# Antibody Fv designs against a cold shock domain-containing protein

The target is a cold shock domain-containing protein from Planctomycetota.

Target sequence: MSNQPVPGDRLNTEGAVKWFDSRKGFGFIVGPNGEDIFVHYSVIQGDGFKALDDGTQVKYEAEFTPKGWRATAVSLSGGATDSSPEVVVRPQHQRTPSR

Starting Fv, with VH and VL each numbered sequentially: VH: QVQLQESGAELVRPGASVKLSCKASGYLLSYELMNWVKQRPGQGLEWIGNILLYDLGTNYNQKFKDKATLTVDKSSNTAYIQLSSPTSEDSAVYYCTRWLLPLTYWGQGTTLTVSA VL: DIQLTQSPALMSASPGEKVTMTCSASSSGYLFYWYQQKPRSSPKPWIYLASNLASGVPARFSGSGSGTSYSLTISSMEAEDAATYYCQQIYNGRATFGGGTKLELK

Modelled complex:
């Protein structure tokens, strides 16, 4: 049996945009286990929602809800490669600088 | 074009819980946020919180987290705010507002009066 | 949370005068808006994403700024522009309003 997230569980990591509709202001990130992570435009730093093409690397925080993962903060990443290991944490809100 | 119709003026006694409604004339979209804003007479606007229709998750201004409860009934396209233990400081106009990129859409406001 | 400070709190202008009001943020947010409110009316979206006029807003209005400093300008005051103006910032799915600038016709 696989581990299942519990409502209130959090992610603070990087991932690729699955798709984002910049006119409707919502989309999804691909999670660490292939989950869909819902993203609303109001959690995307600055005008970054205009640059969220499929496959774009983003840094994000997310919370697990009964419907699934929802992003709580999203910013653009600095590149395609990242030596930092993926980490699943239960942190306070994280404010990330734009790069 | 979606319009927001808020419930009528309310007069309540201190401590009596009150629930205000905000009905959309059209269909509420699963990806939108519905927000509530407070304005006391002669004062500015104060954001209370919002509810995301996707998962019914809420964000609250910390000042209101123990005062306000936000809900949505999707079948009736109606958003609600419930105010617990009202005091005279809760007397205000309460607005509902939809946040759709790039604009916001506002109801007409509901006046709540909490009697002395 | 981001605090928004509007200046001045109260101002007046004669018809034809240029009007400028400011909104300062304690830190940079994501999205920035201005609203116009007249007595006994709900706030109306006036300027969105810092510089874009909402539908029906007269061309004499403009918005500018980024980061922590924003302004609303009326190139030539008209009587109908007397109102209270609020700034708003959105960040992390949350919002903050400024305290308002009341603009009166002199």
């Amino acid at each position: 049996m696989s581990n299942q997230p519990v409502p209130g569980d959090r992610l603070n990591t990087e991932g690729a945009v699955k798709w984002f509709d910049s006119r409707k202001g919502f989309g999804f990130i691909v999670g660490p286990n292939g989950e869909d992570i819902f993203v609303h435009y109001s959690v995307i730093q600055g005008d970054g929602f205009k640059a969220l093409d499929d496959g774009t690397q983003v840094k994000y925080e997310a919370e697990f809800t009964p419907k699934g993962w929802r992003a709580t903060a999203v910013s653009l990443s600095g590149g395609a490669t990242d030596s930092s290991p993926e980490v699943v944490v239960r942190p306070q809100h994280q404010r990330t600088p734009s790069r | 074009q979606v319009q927001l119709q808020e419930s009528g003026a309310e007069l309540v006694r201190p401590g009596a819980s009150v629930k205000l409604s905000c009905k959309a004339s059209g269909y509420l979209l699963s990806y939108e946020l519905m927000n509530w804003v407070k304005q006391r007479p002669g004062q500015g606007l104060e954001w209370i919180g919002n509810i995301l229709l996707y998962d019914l998750g809420t964000n609250y201004n910390q000042k209101f987290k123990d005062k306000a409860t936000l809900t949505v009934d999707k079948s009736s396209n109606t958003a609600y705010i419930q105010l617990s233990s009202p005091t005279s400081e809760d007397s205000a106009v309460y607005y509902c507002t939809r946040w759709l990129l790039p604009l916001t859409y506002w109801g007409q406001g509901t006046t709540l009066t909490v009697s002395a | 949370d981001i605090q928004l400070t509007q200046s001045p709190a109260l101002m007046s202008a004669s018809p034809g005068e240029k009007v400028t009001m400011t909104c300062s943020a304690s830190s940079s947010g994501y999205l920035f808006y201005w609203y116009q409110q007249k007595p006994r009316s709900s706030p109306k979206p006036w300027i969105y994403l810092a510089s874009n006029l909402a539908s029906g807003v007269p061309a004499r209005f403009s918005g500018s700024g980024s980061g922590t400093s924003y302004s609303l300008t009326i190139s030539s005051m008209e009587a109908e522009d007397a109102a209270t103006y609020y700034c708003q910032q959105i960040y992390n799915g949350r919002a903050t309003f400024g305290g308002g600038t009341k603009l009166e016709l002199k």

All structures and outcomes here are computed predictions, and no binding has been measured.

Design 1. VH G57→D with VL R94→Y is predicted to impair binding severely. VH G57 originally grazes target R70, while VL R94 has no stable contact. The variant cannot be placed reliably on the target, so its contacts offer no explanation. The starting Fv remains the baseline.

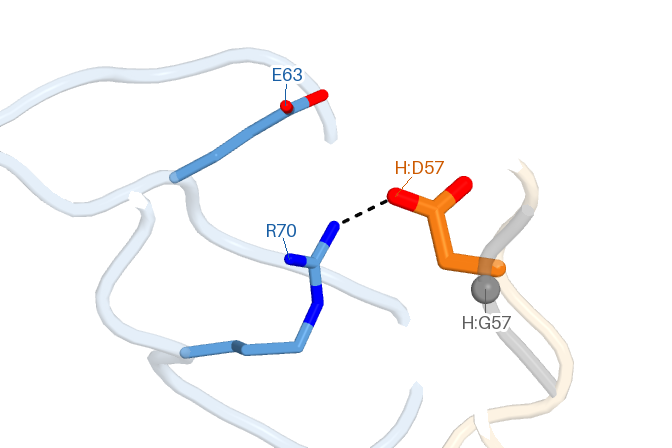
VH G57→D with target E63 and R70, showing the old side chain in gray, the new in orange and target residues in blue. Only one of the repeated predictions is pictured each time, with dashes for its possible hydrogen bonds; some don't hold up in repeat predictions, and the text doesn't count them.

Design 2. VL A54→V with VL Y91→N leaves predicted binding essentially unchanged, and neither swap is kept. VL position 54 makes no lasting contact with either side chain, and VL N91 brushes target S42 just as the tyrosine does.

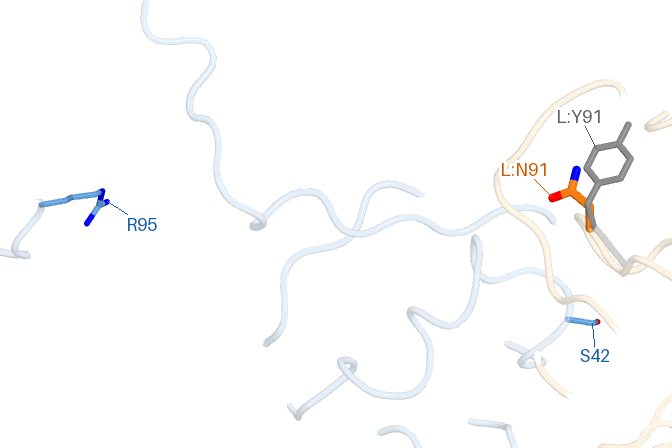
VL Y91→N with target S42 and R95.

Design 3. VL Y30→S with VL Y91→N is predicted to improve binding and becomes the baseline. VL Y30 lies against target V43, I44 and Q45, whereas serine only skims target G46. VL N91 lightly meets target S42 and Q45. Given design 2, a better fit of the small serine beside this loop is plausible, but that swap is not tested alone.

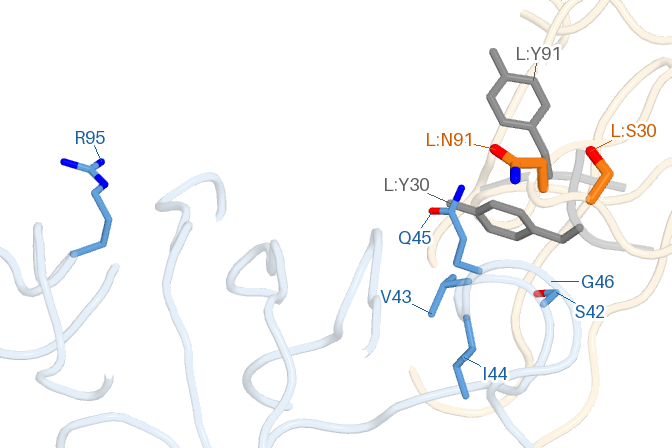
VL Y30→S and Y91→N with target S42 through G46 and R95.

Design 4. Combining VH E32→D and VH P102→V improves predicted binding, and both swaps join the baseline. VH position 32 gives up a faint contact with target H40, while valine reaches target R23, which proline does not. VH L52 moves from target F38 and R70 to H40, VH Y54 gains target R70, and VH L101 gains target S22. Removing proline may let CDR-H3 settle against the target, although the swaps' effects cannot be separated.

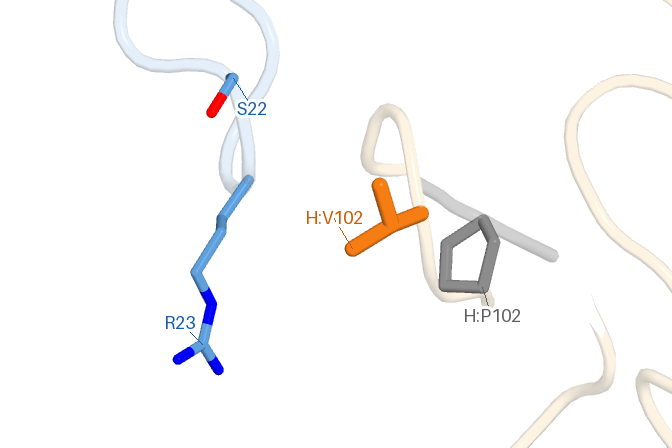
VH P102→V with target S22 and R23.

Design 5. VL N92→P is predicted to impair binding. A backbone hydrogen bond with target S42 gives way to contacts with target V43, Q45 and A73, and neighbouring VL G93 also loses its bond to target S42. Proline is rigid and lacks an amide hydrogen, which probably disrupts this backbone pairing.

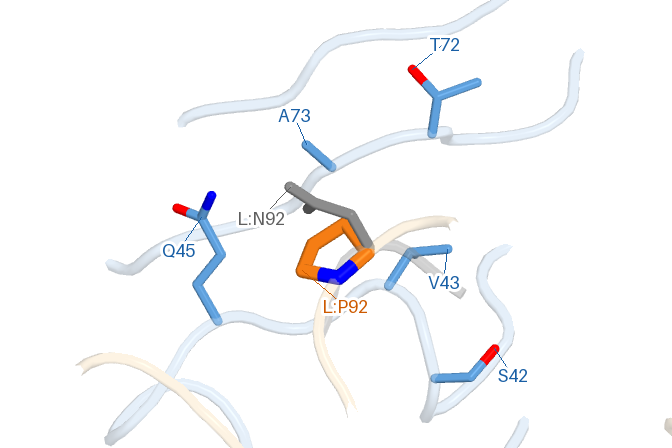
VL N92→P with target S42, V43, Q45, T72 and A73.

Design 6. With VH L101→K, predicted binding is greatly impaired. Leucine nestles against target S22, G25 and Y41 and pairs its backbone with target K24, while lysine rests only on target F49. VH Y31 also loses target K24 and its hydrogen bond to target H40. A charged side chain appears ill suited to this partly aromatic site.

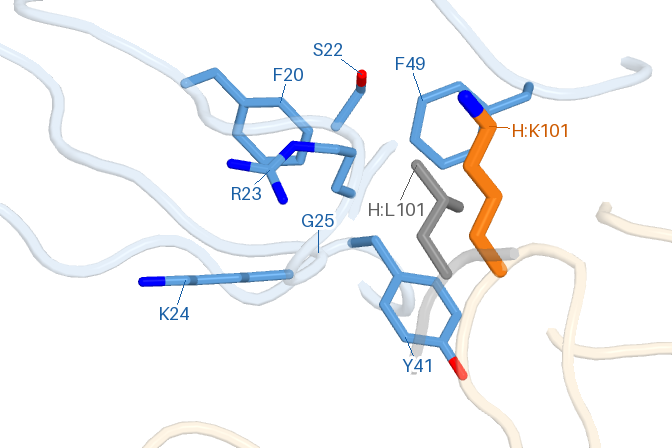
VH L101→K with target F20, S22 through G25, Y41 and F49.

Design 7. VH Y54→L with VH V102→R is predicted to impair binding sharply. Leucine retains target F38 but loses the tyrosine's contacts with target K67 and R70. Arginine trades valine's contact with target R23 for a hydrogen bond to the backbone of target S22. The missing ring, the added charge beside a basic loop, or both could be responsible.

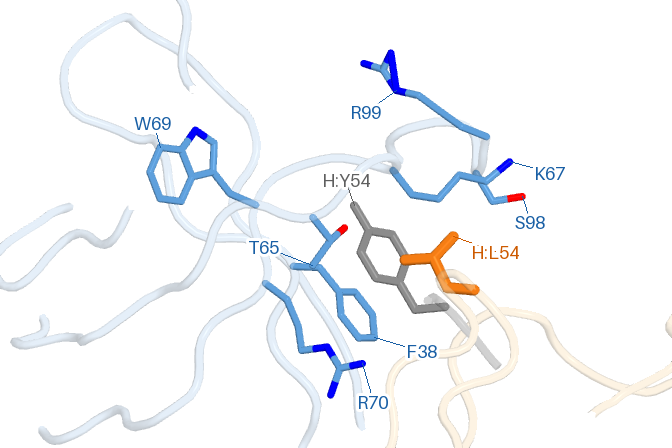
VH Y54→L with target residues including F38, K67, W69 and R70.

Design 8. Pairing VH Y54→L with VL I90→L strongly impairs predicted binding. VH L54 holds target F38 and K67 but loses R70, while VL L90 keeps target S42 and adds Y41. The swap shared with design 7 suggests that the tyrosine matters, though neither design isolates it.

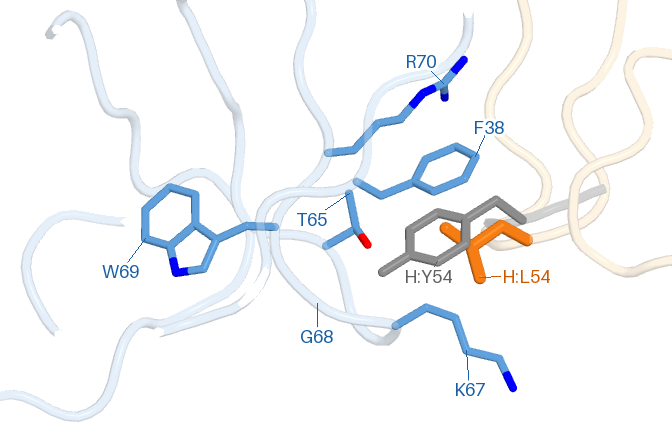
VH Y54→L with target F38, T65 and K67 through R70.

Design 9. VH Y31→N with VH L33→S is predicted to impair binding by a wide margin. Asparagine keeps target F26 but exchanges K24 for F38, and serine scarcely reaches target H40, against which the leucine sits. Both swaps replace bulky side chains with small polar ones, probably leaving the target's aromatic face less well covered.

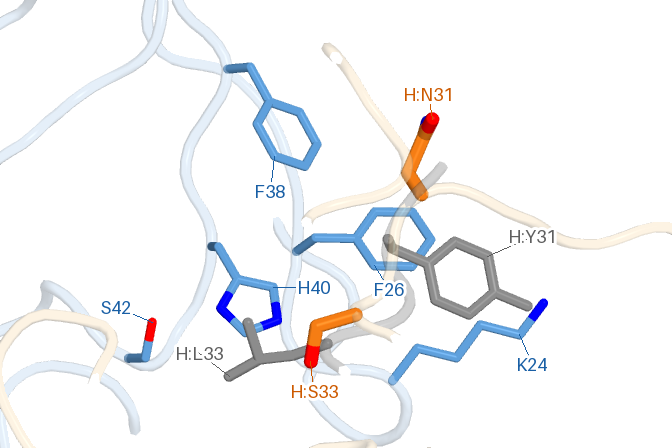
VH Y31→N and L33→S with target K24, F26, F38, H40 and S42.

Design 10. VL G29→V has little effect on predicted binding and is not carried forward. The glycine's backbone hydrogen bond with target G46 disappears, but VL S30 bonds to that backbone instead. This may compensate, along with new contacts from VH Y27 and L29 to target R99 and P97, respectively.

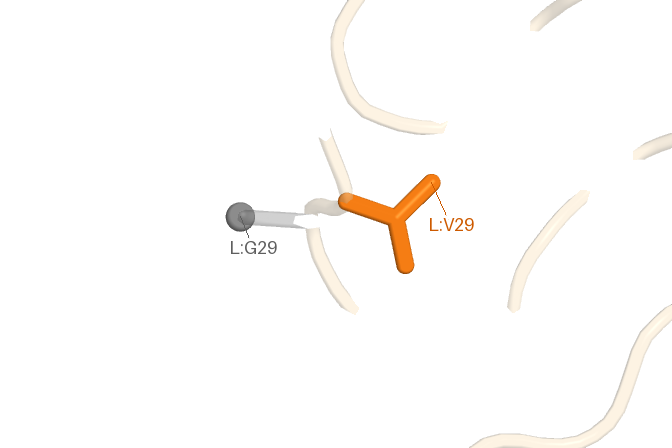
VL G29→V, with the old binder laid onto the new pose and no target residue near enough to draw.

Design 11. After VH W99→M, predicted binding is about the same, and the baseline stands. Tryptophan only brushes target H40 and Y41, while the methionine backbone hydrogen-bonds to target Y41. That gain may offset the contacts lost between VH L101 and target S22 and between VH V102 and target R23.

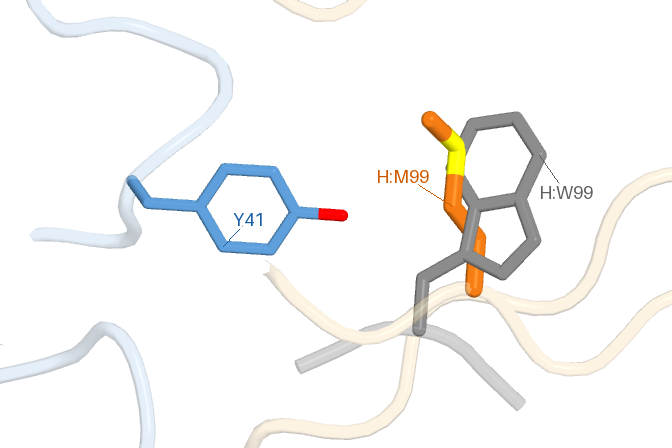
VH W99→M with target Y41.

Design 12. VH W99→Y is predicted to impair binding. The same contacts with target S22 and R23 are lost as in design 11, but tyrosine merely grazes target Y41. The absence of a compensating hydrogen bond may account for the difference.

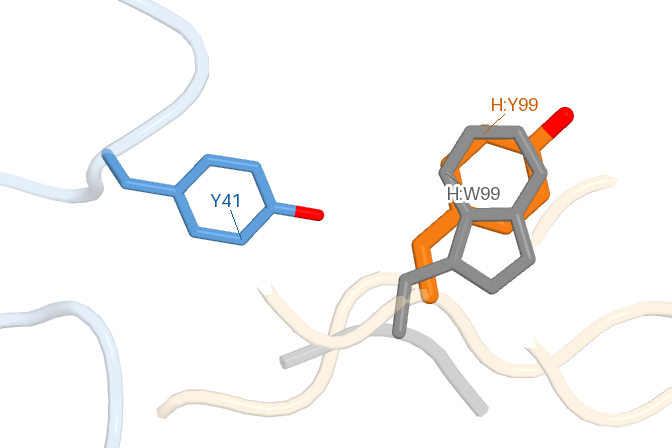
VH W99→Y with target Y41.

Design 13. VL S51→E makes no appreciable difference to predicted binding and is not kept. Serine has no stable contact, whereas glutamate forms a salt bridge with target K50. Charge pairs at an interface's edge often yield little because water competes for both partners, which may apply here.

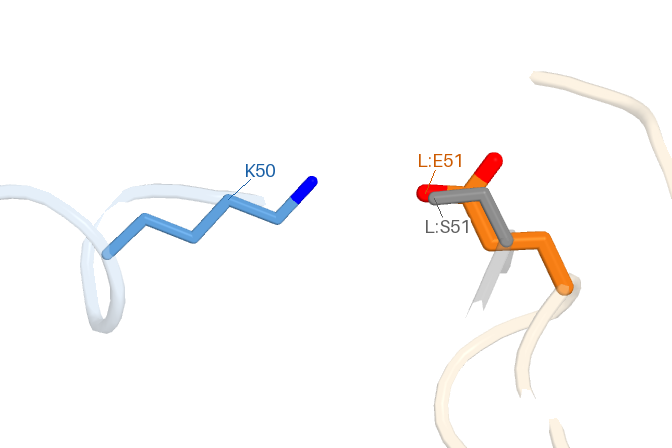
VL S51→E with target K50.

Design 14. The swap VH L33→P impairs predicted binding. Proline still lies against target H40, but VH L52 and Y31 lose their hold on that histidine and move onto target F38. VH Y31 also leaves target K24. The cost seems to come from displacing these neighbours.

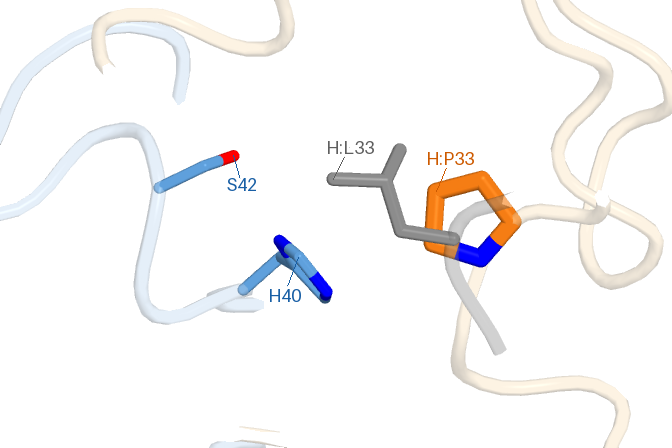
VH L33→P with target H40 and S42.

Design 15. Together, VH L101→K and VL L49→V are predicted to impair binding severely. Lysine again exchanges the leucine's contacts for target F49 alone. VL V49 gains target G48 and F49, which does not rescue the design. Design 6 indicates that the lysine is sufficient for a loss this large.

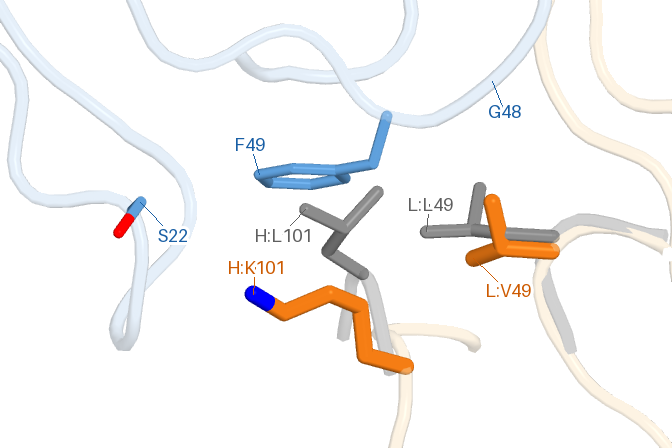
VH L101→K and VL L49→V with target S22, G48 and F49, the old binder laid onto the new pose.

Design 16. VH G57→N is predicted to improve binding and enters the baseline. Glycine has no lasting contact at this stage, whereas asparagine lies along target R70 and hydrogen-bonds to it. The neutral amide can accept a bond from arginine, a likely source of the gain. Aspartate at this position in design 1 comes with a second swap and an earlier baseline, so the two are not directly comparable.

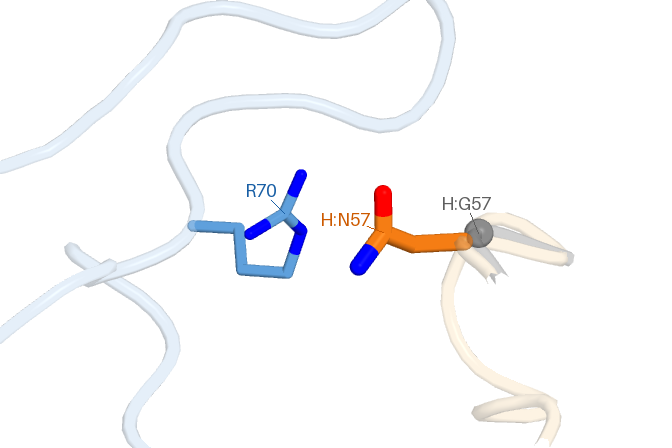
VH G57→N with target R70.

Design 17. VH D55→E greatly impairs predicted binding. Glutamate preserves the contacts with target T65, K67 and R70, including the salt bridge to the arginine, so local contacts do not explain the result. Its extra length may shift the pose, since VH Y31 loses target K24 and H40, and VH L52 moves from target H40 to F38.

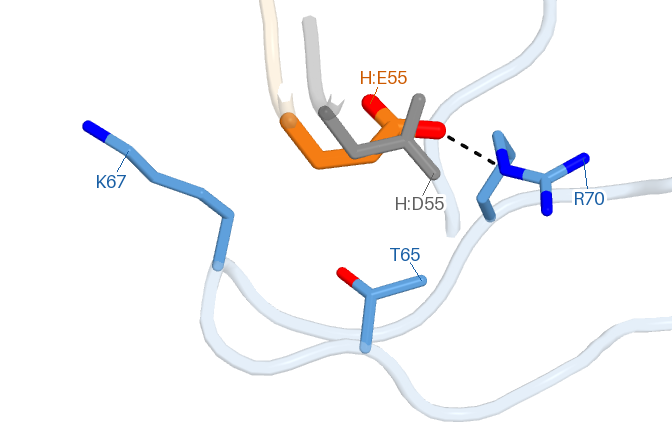
VH D55→E with target T65, K67 and R70.

The best Fv overall is design 16, which carries VH E32→D, G57→N and P102→V with VL Y30→S and Y91→N. Its interface is modelled with confidence, and its predicted binding is far better than that of the starting Fv.

Final sequence: VH: QVQLQESGAELVRPGASVKLSCKASGYLLSYDLMNWVKQRPGQGLEWIGNILLYDLNTNYNQKFKDKATLTVDKSSNTAYIQLSSPTSEDSAVYYCTRWLLVLTYWGQGTTLTVSA VL: DIQLTQSPALMSASPGEKVTMTCSASSSGSLFYWYQQKPRSSPKPWIYLASNLASGVPARFSGSGSGTSYSLTISSMEAEDAATYYCQQINNGRATFGGGTKLELK

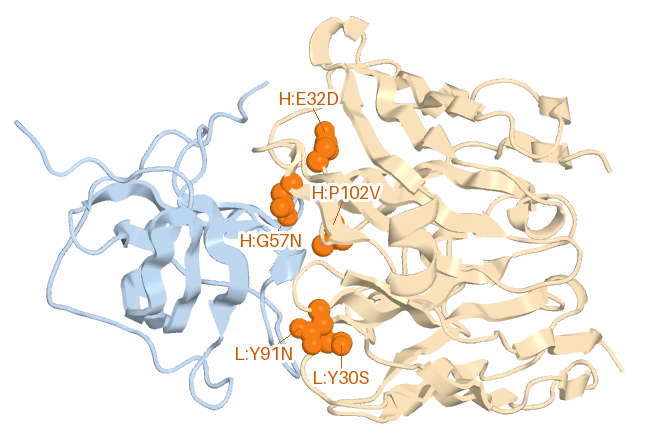
The final complex, with the target in pale blue, the binder in pale orange and side chains that differ from the start as orange spheres.

Against this target, the predictions favor aromatic and nonpolar side chains over the exposed rings: VH Y31 on target F26, VH L33 and L52 on target H40, and VH L101 and VL L31 on target Y41 and F49. Around target R70, they favor a tyrosine at VH 54, a short acid at VH 55 and a neutral amide at VH 57. Backbone hydrogen bonds complete the modelled interface, joining VH L101 and V102 to the target loop at R23 and K24, and VL N92 and G93 to target S42. A small residue appears to suit VL 30.

The predictions disfavor lysine at VH 101, a longer acid at VH 55, tyrosine at VH 99 and proline at VH 33 or VL 92. Paired swaps also argue against removing the rings of VH Y31 and Y54. Several weaker predicted binders lose the contacts of VH Y31 and L52 with target H40, so that arrangement appears more valuable than extra contacts at the periphery.